The target is PD-(D/E)XK endonuclease-like domain-containing protein from Candidatus Woesearchaeota archaeon.

Target sequence: MVGQQSEARLVNRWLAKFHRTDPQWTRVRLGQVANHKEAKMYSVILRWADAVFLHDGKIHIVEGKLRPAPGAFGQLELYAELIKVTPEFSQYKSWHVVQILLTPIVDLNMVEQAKKKGILYEVFNDF
Starting binder sequence: QEVDFPLADFRHLYRALQKYNRDGGKSFTDRDVRLLKKAARYKDSEGEPKAARMIRKILRDHEQ

Folding the sequences together gives this model.
């Protein structure tokens, strides 16, 4: 619980500092969701994207992690697939997707893995 | 304990949740059950006990 609140603050402070005027959404449900009960289950188990924002004709998907682990890449990769079939974002389905792992710490192994996967590793600790 | 949970596992988890929503897990294969057990361990390793409990409830519902 506390870690999730701090991760939310990390993401919100970063967006406010660098992307304040960009169209943006937080705690974004992705994929095709039939009803409210299904949406709630997905939000607990999958923890959809922490944020999505539009910048320079690209759609950016953000996952904030206080302590990054390889599972964050799998989450971002799933989100990039699901956003293409998310009705709320259908007008952007042809846009290039940028995946961002946002974290307050540098983990050199994770930086290397992010680079290999084409995922941006963004360091931010002013939150 | 760190649990490796790559894209393929996240895809499988998403599909297993869709199955559960349709039929309460009646159509789960042995592979689905193994993936869901792994997913619960993954959520524990990430400090997400509510998610882990919900996955284990899904597994219990399947067994009924």
């Amino acid at each position: 619980m506390v870690g999730q609140q701090s991760e939310a603050r990390l993401v919100n402070r970063w967006l406010a500092k660098f992307h304040r005027t960009d169209p943006q959404w937080t705690r974004v449900r992705l994929g095709q969701v039939a009803n409210h009960k299904e949406a709630k289950m997905y939000s607990v188990i999958l923890r959809w994207a922490d944020a999505v924002f539009l910048h320079d004709g690209k759609i950016h998907i953000v996952e904030g992690k206080l302590r990054p682990a390889p599972g964050a890449f799998g989450q971002l990769e799933l989100y990039a697939e699901l956003i293409k079939v998310t009705p709320e974002f259908s007008q952007y389905k042809s846009w290039h997707v940028v995946q961002i792992l946002l974290t307050p710490i540098v983990d050199l192994n994770m930086v290397e893995q992010a680079k290999k996967k084409g995922i941006l590793y963004e360091v931010f600790n002013d939150f | 304990q760190e649990v490796d949970f790559p894209l393929a596992d996240f895809r499988h988890l998403y599909r297993a949740l869709q199955k559960y929503n349709r039929d309460g897990g009646k159509s789960f294969t042995d592979r689905d059950v193994r993936l869901l057990k792994k997913a619960a361990r993954y959520k524990d390793s990430e400090g997400e006990p509510k998610a882990a409990r919900m996955i284990r409830k899904i597994l219990r519902d399947h067994e009924q």

Everything below is computed, not measured: the structures are predicted, and the changes in binding come from how a structure prediction model scored each variant's interface.

Phe5Tyr + Leu13Gly + Ile55Val was worth a look, because it was predicted to impair binding to the target badly, compared with the parent sequence (the best design so far, here the starting one). In the parent sequence, Leu13 on helix 1 sat against target Ile45 and Leu46, and Ile55 on helix 3 sat against Ile45. Gly13 kept only a faint contact with Ile45, while Val55 shifted to target Val44. Residue 5, in the N-terminal loop, stayed at the margin near Gly71 and Gly74. The loss of nonpolar side chain at 13 probably hurt, but the three substitutions can't be separated. The parent sequence stayed as it was.

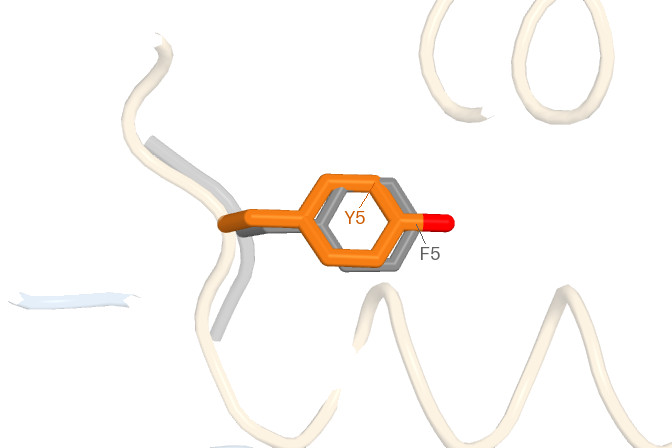
Close-up of Phe5Tyr, with the old side chain in gray, the new one in orange and target residues in blue, although none is close enough to be drawn. Each close-up shows one of several predicted models, with close polar atoms joined by dashes; a bond that most other predictions lack is treated as absent in the text.

Under the Phe10Asn + Tyr14Phe + Leu17Thr mutant, interaction with the target was predicted to be strongly disfavoured. All three positions are on helix 1. Phe10 had covered target Gly71, Gly74, Gln75 and Leu78; Tyr14 had touched Tyr42, Leu46 and Leu82; Leu17 had reached Met41, Tyr42, Ile45 and Leu46. The mutant's binding arrangement was too uncertain to read new contacts from. Two of the substitutions put polar side chains where nonpolar ones had met a largely greasy surface, which may be why, though no single change can be blamed. Nothing was carried forward.

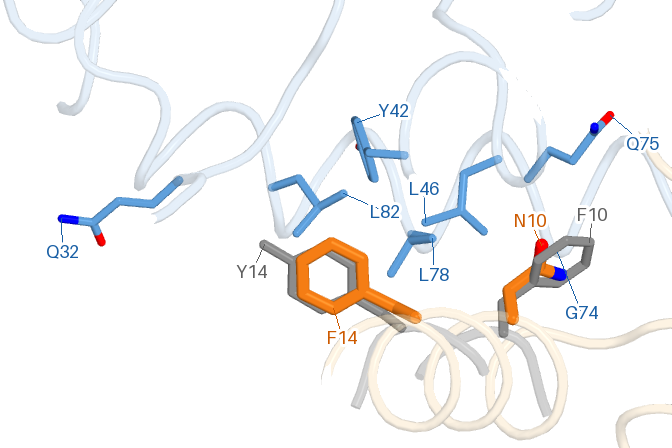
Close-up of Tyr14Phe and Phe10Asn, with target residues Gln32, Tyr42, Leu46, Gly74, Gln75, Leu78 and Leu82.

Record for Phe10Tyr + Tyr14Leu + Asn21Gln. Predicted outcome: no real change in affinity. Tyr10 kept its place against target Gly74, Gln75 and Leu78 and added a hydrogen bond to the backbone of Gly71. Leu14 held on to target Tyr42 but let go of Leu46 and Leu82. Further along helix 1, Gln21 still touched target Glu38 but lost the hydrogen bond Asn21 had made to Tyr42. Gains and losses may have cancelled out, but the combination doesn't show which was which. The parent sequence was kept.

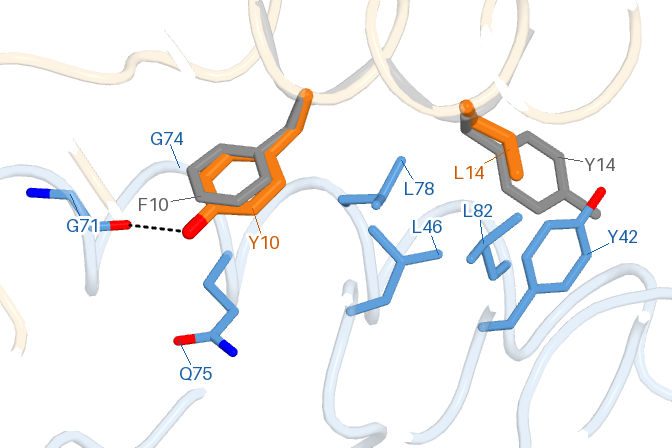
Close-up of Phe10Tyr and Tyr14Leu, with target residues Tyr42, Leu46, Gly71, Gly74, Gln75, Leu78 and Leu82.

Tyr14Leu was worth a look, because on its own it was predicted to improve binding to the target. Tyr14, mid-helix 1, had touched target Tyr42, Leu46 and Leu82; Leu14 kept only Tyr42, and binder Phe10 lost its contact with Gly71. Fewer contacts don't explain a gain. One possibility is that a smaller, fully nonpolar side chain suited this greasy patch better than one carrying a hydroxyl. Since this substitution helped alone, the other two in the previous mutant probably offset it between them. Leu14 went into the new parent sequence.

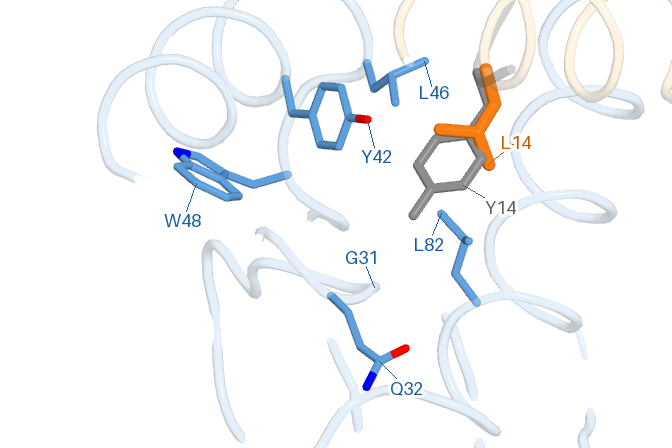
Close-up of Tyr14Leu, with target residues Gly31, Gln32, Tyr42, Leu46, Trp48 and Leu82.

Under the Arg11His mutant, interaction with the target was predicted to be disfavoured. Arg11, on helix 1, had formed a salt bridge with target Glu81. His11 still reached Glu81, but through a hydrogen bond, and binder Leu13 lost its contact with Ile45 along the way. A likely reason is that histidine, often uncharged at neutral pH, answers an acidic residue less strongly than arginine does. Arg11 stayed.

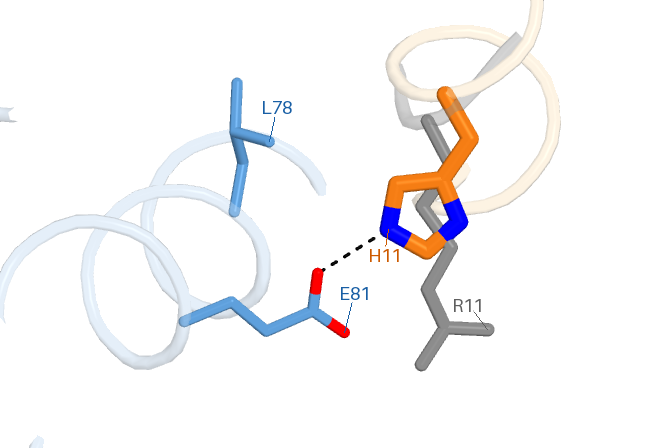
Close-up of Arg11His, with target residues Leu78 and Glu81.

Record for Leu14Val + Tyr20His + Glu48Asn. Predicted outcome: large loss of affinity. Val14 touched target Leu46 as well as Tyr42, so the contacts at 14 don't account for the drop. His20, near the end of helix 1, was left with only a weak touch on Met41, where Tyr20 had sat firmly. In the loop before helix 3, Asn48 gave up the salt bridge between Glu48 and target Arg47 and merely brushed Gln4. Losing that charge pair is a plausible contributor, but the substitutions came as a set. The parent sequence didn't change.

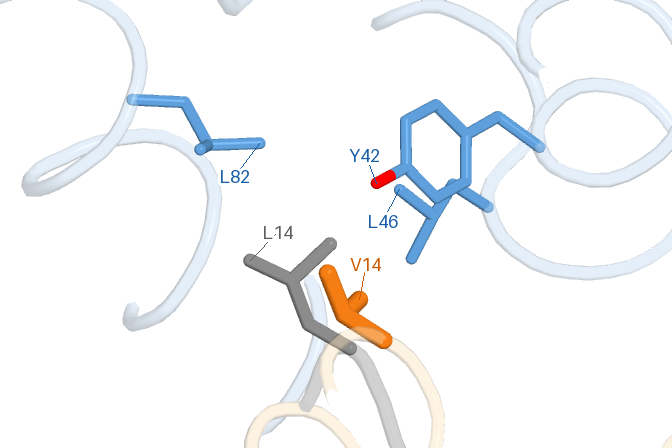
Close-up of Leu14Val, with target residues Tyr42, Leu46 and Leu82.

Asp44Glu was worth a look, because it was predicted not to move binding to the target. Residue 44 is on helix 2, and neither the aspartate nor the glutamate made any lasting contact with the target. The charge was the same and the side chain only slightly longer, so a flat result is what you'd expect from a position outside the interface. Asp44 was kept.

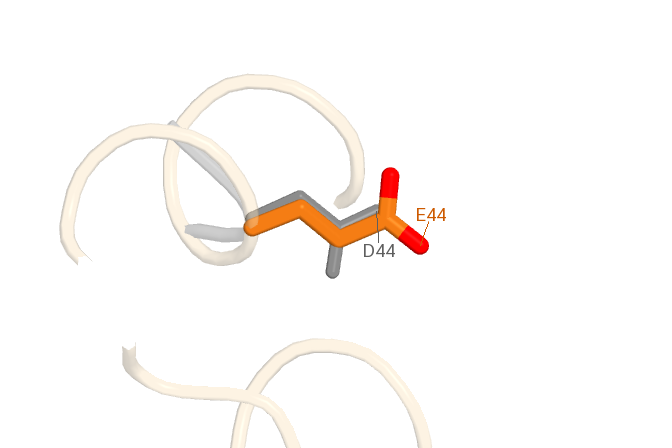
Close-up of Asp44Glu, with no target residue close enough to be drawn.

Under the Phe10Trp + Ala51Gly + Met54Tyr mutant, interaction with the target was predicted to be favoured. Trp10 held Phe10's contacts with target Gly74, Gln75 and Leu78 and added Leu46. On helix 3, Tyr54 touched the same three residues as Met54 had: Met41, Val44 and Ile45. Gly51, with no side chain to offer, had only slight contact with Val44 and Ile45. The larger aromatic surface at 10 is a reasonable guess at the source of the gain, but nothing here isolates it. All three substitutions were carried forward.

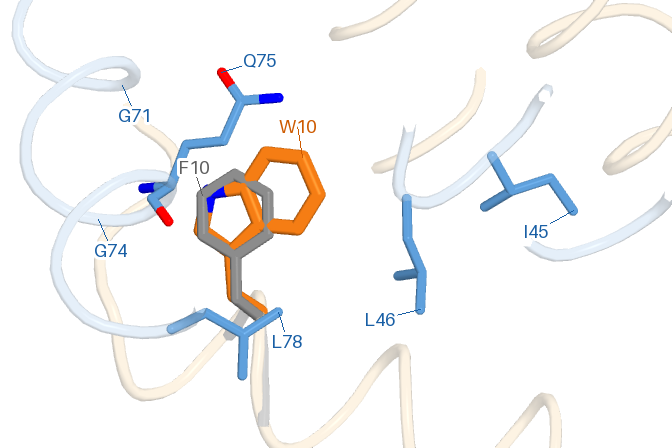
Close-up of Phe10Trp, with target residues Ile45, Leu46, Gly71, Gly74, Gln75 and Leu78.

Record for Lys43Arg. Predicted outcome: loss of affinity. Lys43, on helix 2, had hydrogen-bonded to the backbone of target Ile45 and rested against that residue's side chain. Arg43 kept the hydrogen bond but lost the side-chain contact, and its positive charge ended up close to target Lys65. Repulsion between those like charges probably contributed. Binder Asn21 also lost its contacts with Glu38. Lys43 stayed in the parent sequence.

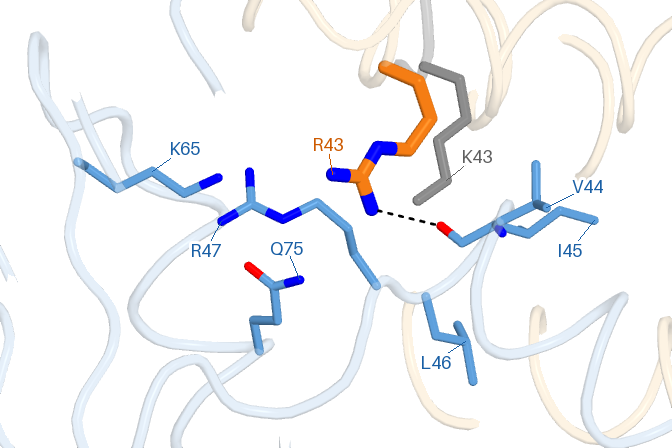
Close-up of Lys43Arg, with target residues Val44, Ile45, Leu46, Arg47, Lys65 and Gln75.

Phe5Ile + Glu48Arg + Ile58Glu was worth a look, because it was predicted to impair binding to the target severely. Before the change, Phe5 made light contact with target Gly71 and Gly74, Glu48 paired with Arg47, and Ile58 on helix 3 lay at the edge of Met41 and Ile45. The model no longer settled on a trustworthy arrangement, so the new contacts are unknown. Arg48 would have set a positive charge against a positive target residue, a likely problem, but the other two may have done damage as well. All three were dropped.

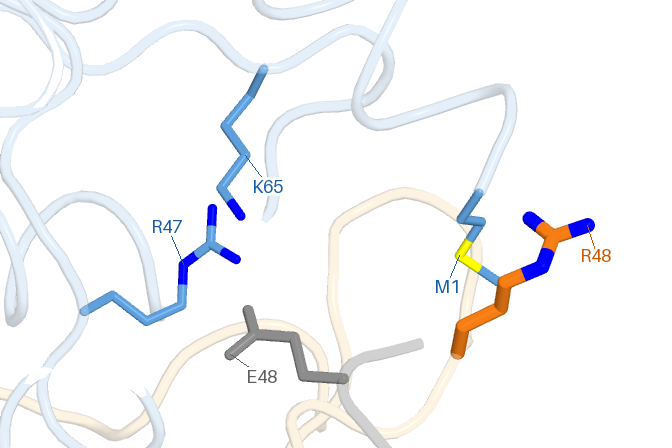
Close-up of Glu48Arg, with the variant laid onto the earlier design's pose and target residues Met1, Arg47 and Lys65 shown.

Under the Leu7Met mutant, interaction with the target was predicted to be disfavoured. Leu7, near the start of helix 1, had sat against target Glu77 and Leu78. Met7 kept Glu77 but exchanged Leu78 for Glu81. Trading a nonpolar neighbour for a charged one is a poor deal for a nonpolar side chain, which may account for the drop. Leu7 was retained.

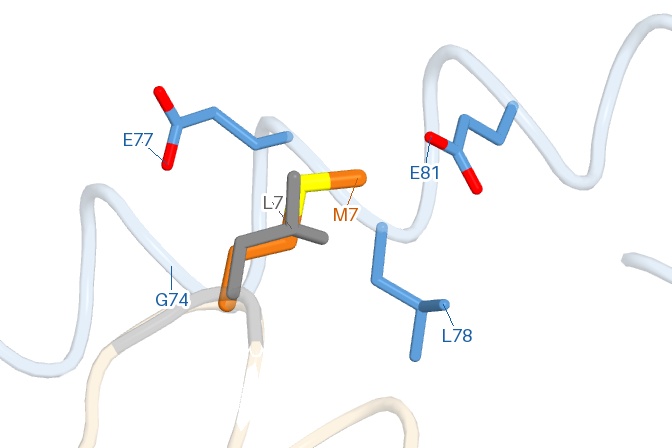
Close-up of Leu7Met, with target residues Gly74, Glu77, Leu78 and Glu81.

Record for Glu2Pro + Leu7Lys + Lys50Arg. Predicted outcome: large loss of affinity. Glu2, in the N-terminal loop, had touched target Ala69 and Pro70; Leu7 had met Glu77 and Leu78; Lys50, on helix 3, had lain along Val44. No dependable placement came out for the mutant, so its contacts can't be compared. Lys7 would have put a charge next to nonpolar Leu78, which may have hurt, but the result belongs to the whole set. The parent sequence held.

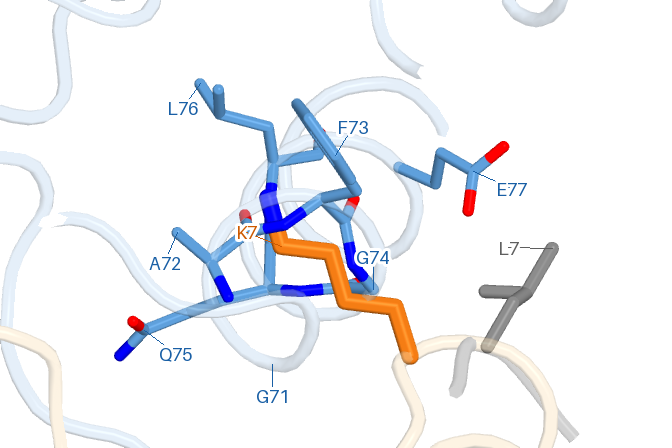
Close-up of Leu7Lys, with the variant laid onto the earlier design's pose and target residues Gly71, Ala72, Phe73, Gly74, Gln75, Leu76 and Glu77 shown.

Tyr20Glu + Asn21Gln + Ile55Phe was worth a look, because it was predicted to leave binding to the target about where it was. Glu20 lost the contact Tyr20 had made with target Met41. Gln21 moved from Glu38 to Lys37, and Phe55 stayed against Ile45 as Ile55 had. Around them, binder Leu13 lost Ile45 and Leu46, while Asp4 picked up Pro70. The contacts were reshuffled more than reduced, which fits a flat result without proving that each substitution was harmless. None was adopted.

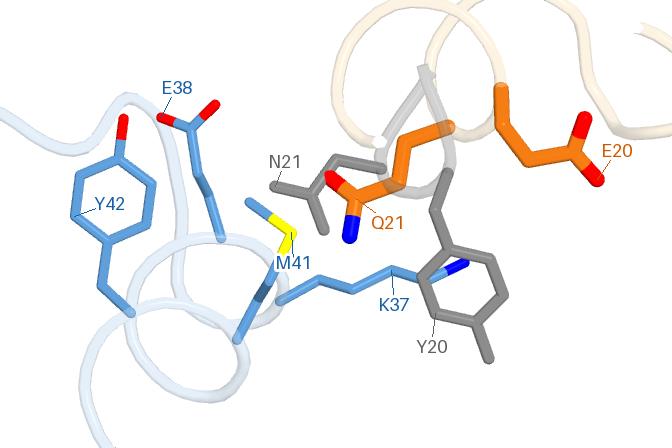
Close-up of Asn21Gln and Tyr20Glu, with target residues Lys37, Glu38, Met41 and Tyr42.

Under the Gly47Leu mutant, interaction with the target was predicted to be strongly disfavoured. Gly47 is in the loop between helices 2 and 3 and had no steady contact with the target, so lost contacts can't explain this. The mutant's placement was also too unsure to interpret. Glycine allows backbone shapes that leucine doesn't, so the loop itself may have suffered. Gly47 stayed.

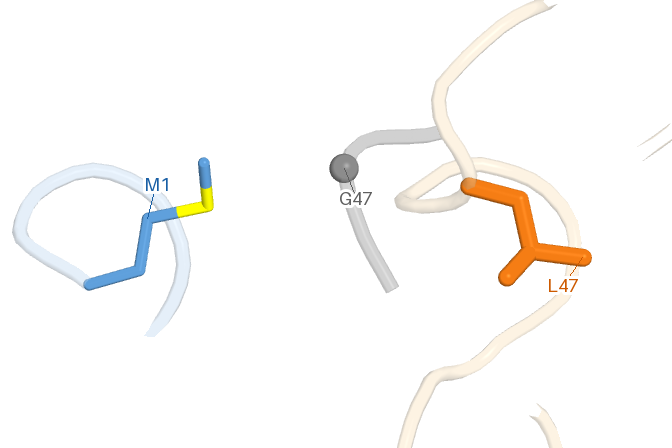
Close-up of Gly47Leu, with the variant laid onto the earlier design's pose and target residue Met1 shown.

Record for Glu48Asp. Predicted outcome: loss of affinity. Glu48 had formed a salt bridge with target Arg47. Asp48 carried the same charge on a shorter side chain and made only marginal contact with Gln4, Val44 and Arg47, with no salt bridge. Reach is the obvious suspect, although binder Asn21 also came away from Glu38. The parent sequence kept Glu48.

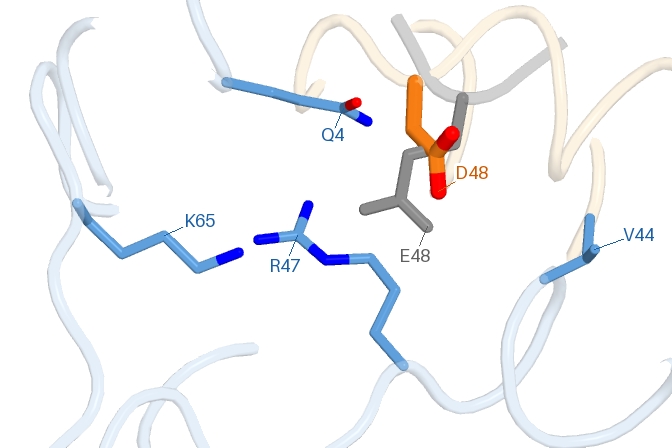
Close-up of Glu48Asp, with target residues Gln4, Val44, Arg47 and Lys65.

Leu13Trp was worth a look, because it was predicted to impair binding to the target by a wide margin. Leu13 had touched target Ile45 and Leu46; Trp13 kept only Ile45. Its neighbours paid too: binder Leu17 lost Tyr42, Asn21 lost its hydrogen bond to Glu38, and Lys43 lost its side-chain contact with Ile45. Tryptophan was probably just too big for the space. Leu13 remained.

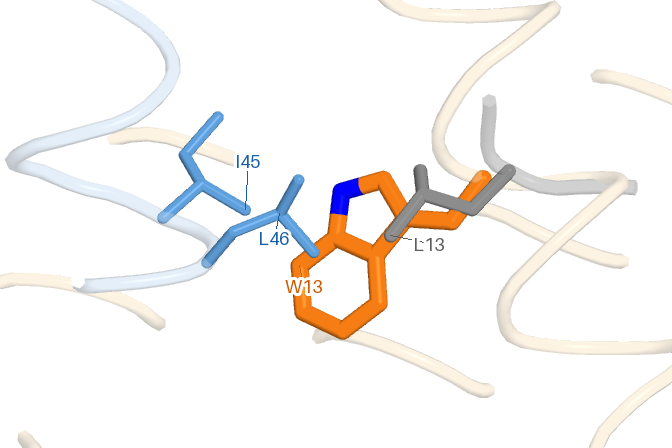
Close-up of Leu13Trp, with target residues Ile45 and Leu46.

Under the Arg11His mutant, now built on a parent sequence with Trp10, Gly51 and Tyr54, interaction with the target was predicted to be favoured. The local swap was the same as before: a salt bridge to target Glu81 became a hydrogen bond. This time binder Asp4 gained Pro70 and Leu7 gained Glu81, while Trp10 lost Gln75 and Leu13 lost both Ile45 and Leu46. That balance doesn't explain the reversal; all it shows is that the effect depended on the surrounding sequence. His11 joined the parent sequence.

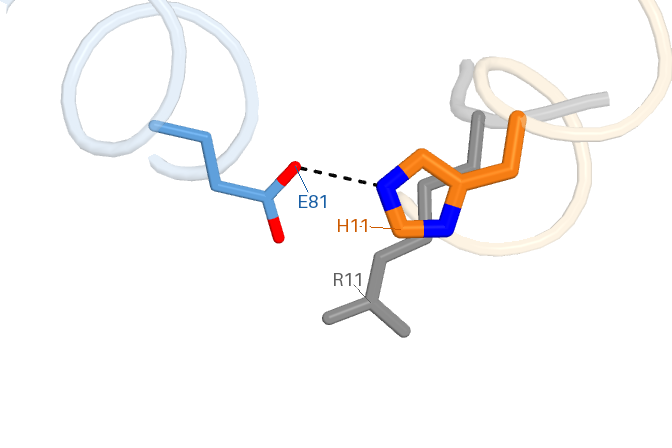
Close-up of Arg11His, with target residue Glu81.

Record for Leu14Asn. Predicted outcome: large loss of affinity. Leu14 had by now only grazed target Tyr42, Leu46 and Leu78. Asn14 formed a hydrogen bond to Tyr42, yet the prediction fell sharply. A polar side chain among mostly nonpolar neighbours probably cost more than that bond returned. Leu14 stayed.

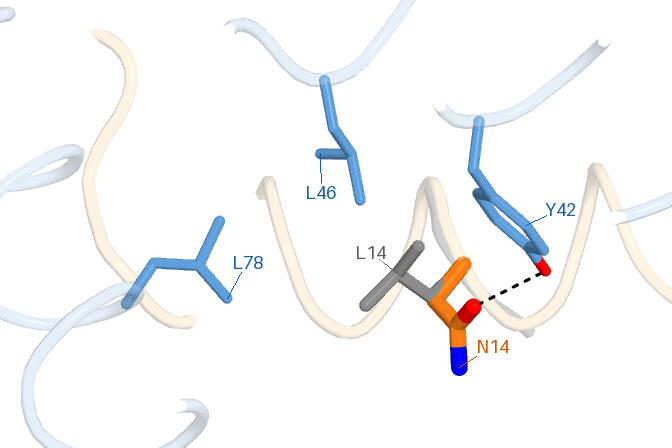
Close-up of Leu14Asn, with target residues Tyr42, Leu46 and Leu78.

The best design overall was therefore the starting sequence with Phe10Trp + Arg11His + Tyr14Leu + Ala51Gly + Met54Tyr, with a large predicted gain over the start.

Final binder sequence: QEVDFPLADWHHLLRALQKYNRDGGKSFTDRDVRLLKKAARYKDSEGEPKGARYIRKILRDHEQ

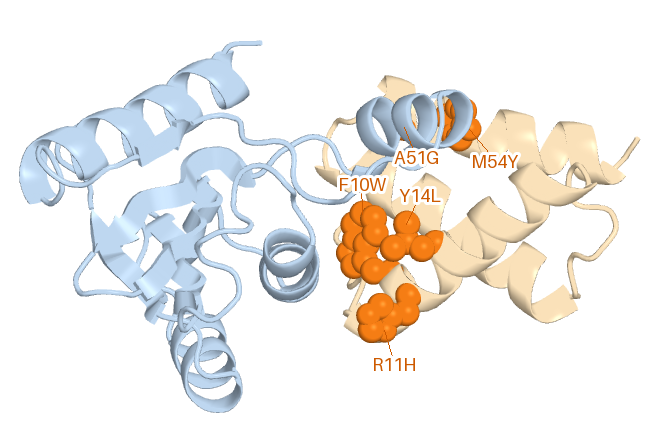
The whole final complex, with the target in pale blue, the binder in pale orange and the side chains that differ from the start as orange spheres.

So what does this target want from a binder? Mostly, the predictions favour a nonpolar face on helix 1 set against the target's Met41, Ile45, Leu46 and Leu78. Leucine looked best at 7 and 14: methionine at 7 and asparagine at 14 each lost ground alone. Leucine also held at 13, where tryptophan alone did badly and glycine failed as part of a set, even though the final model shows no clear contact there. Leu17 still touches Met41 and Ile45, and its one replacement, threonine, failed in company. A large aromatic seems to suit 10, with tryptophan in the final design, but that rests on combined substitutions. So do Gly51 and Tyr54.

Around that face, polar residues need the right charge and length. Glu48 near target Arg47 looked hard to replace: aspartate alone was worse, and asparagine and arginine both appeared in poor combinations. Lys43 beat arginine beside target Ile45 and Lys65. Glu46, paired with Lys65, and Tyr42, hydrogen-bonded to Gln75, were never varied, so their value is only inferred from the model. Position 11 should reach Glu81, but whether arginine or histidine is better depended on the background.

The predictions advise against polar side chains in the helix 1 face, oversized ones at 13, positive charge pushed towards Arg47 or Lys65, and leucine at loop Gly47. Asp44 tolerated a conservative change, and positions 20, 21 and 55 tolerated theirs as a group, so those look like the freer places to experiment.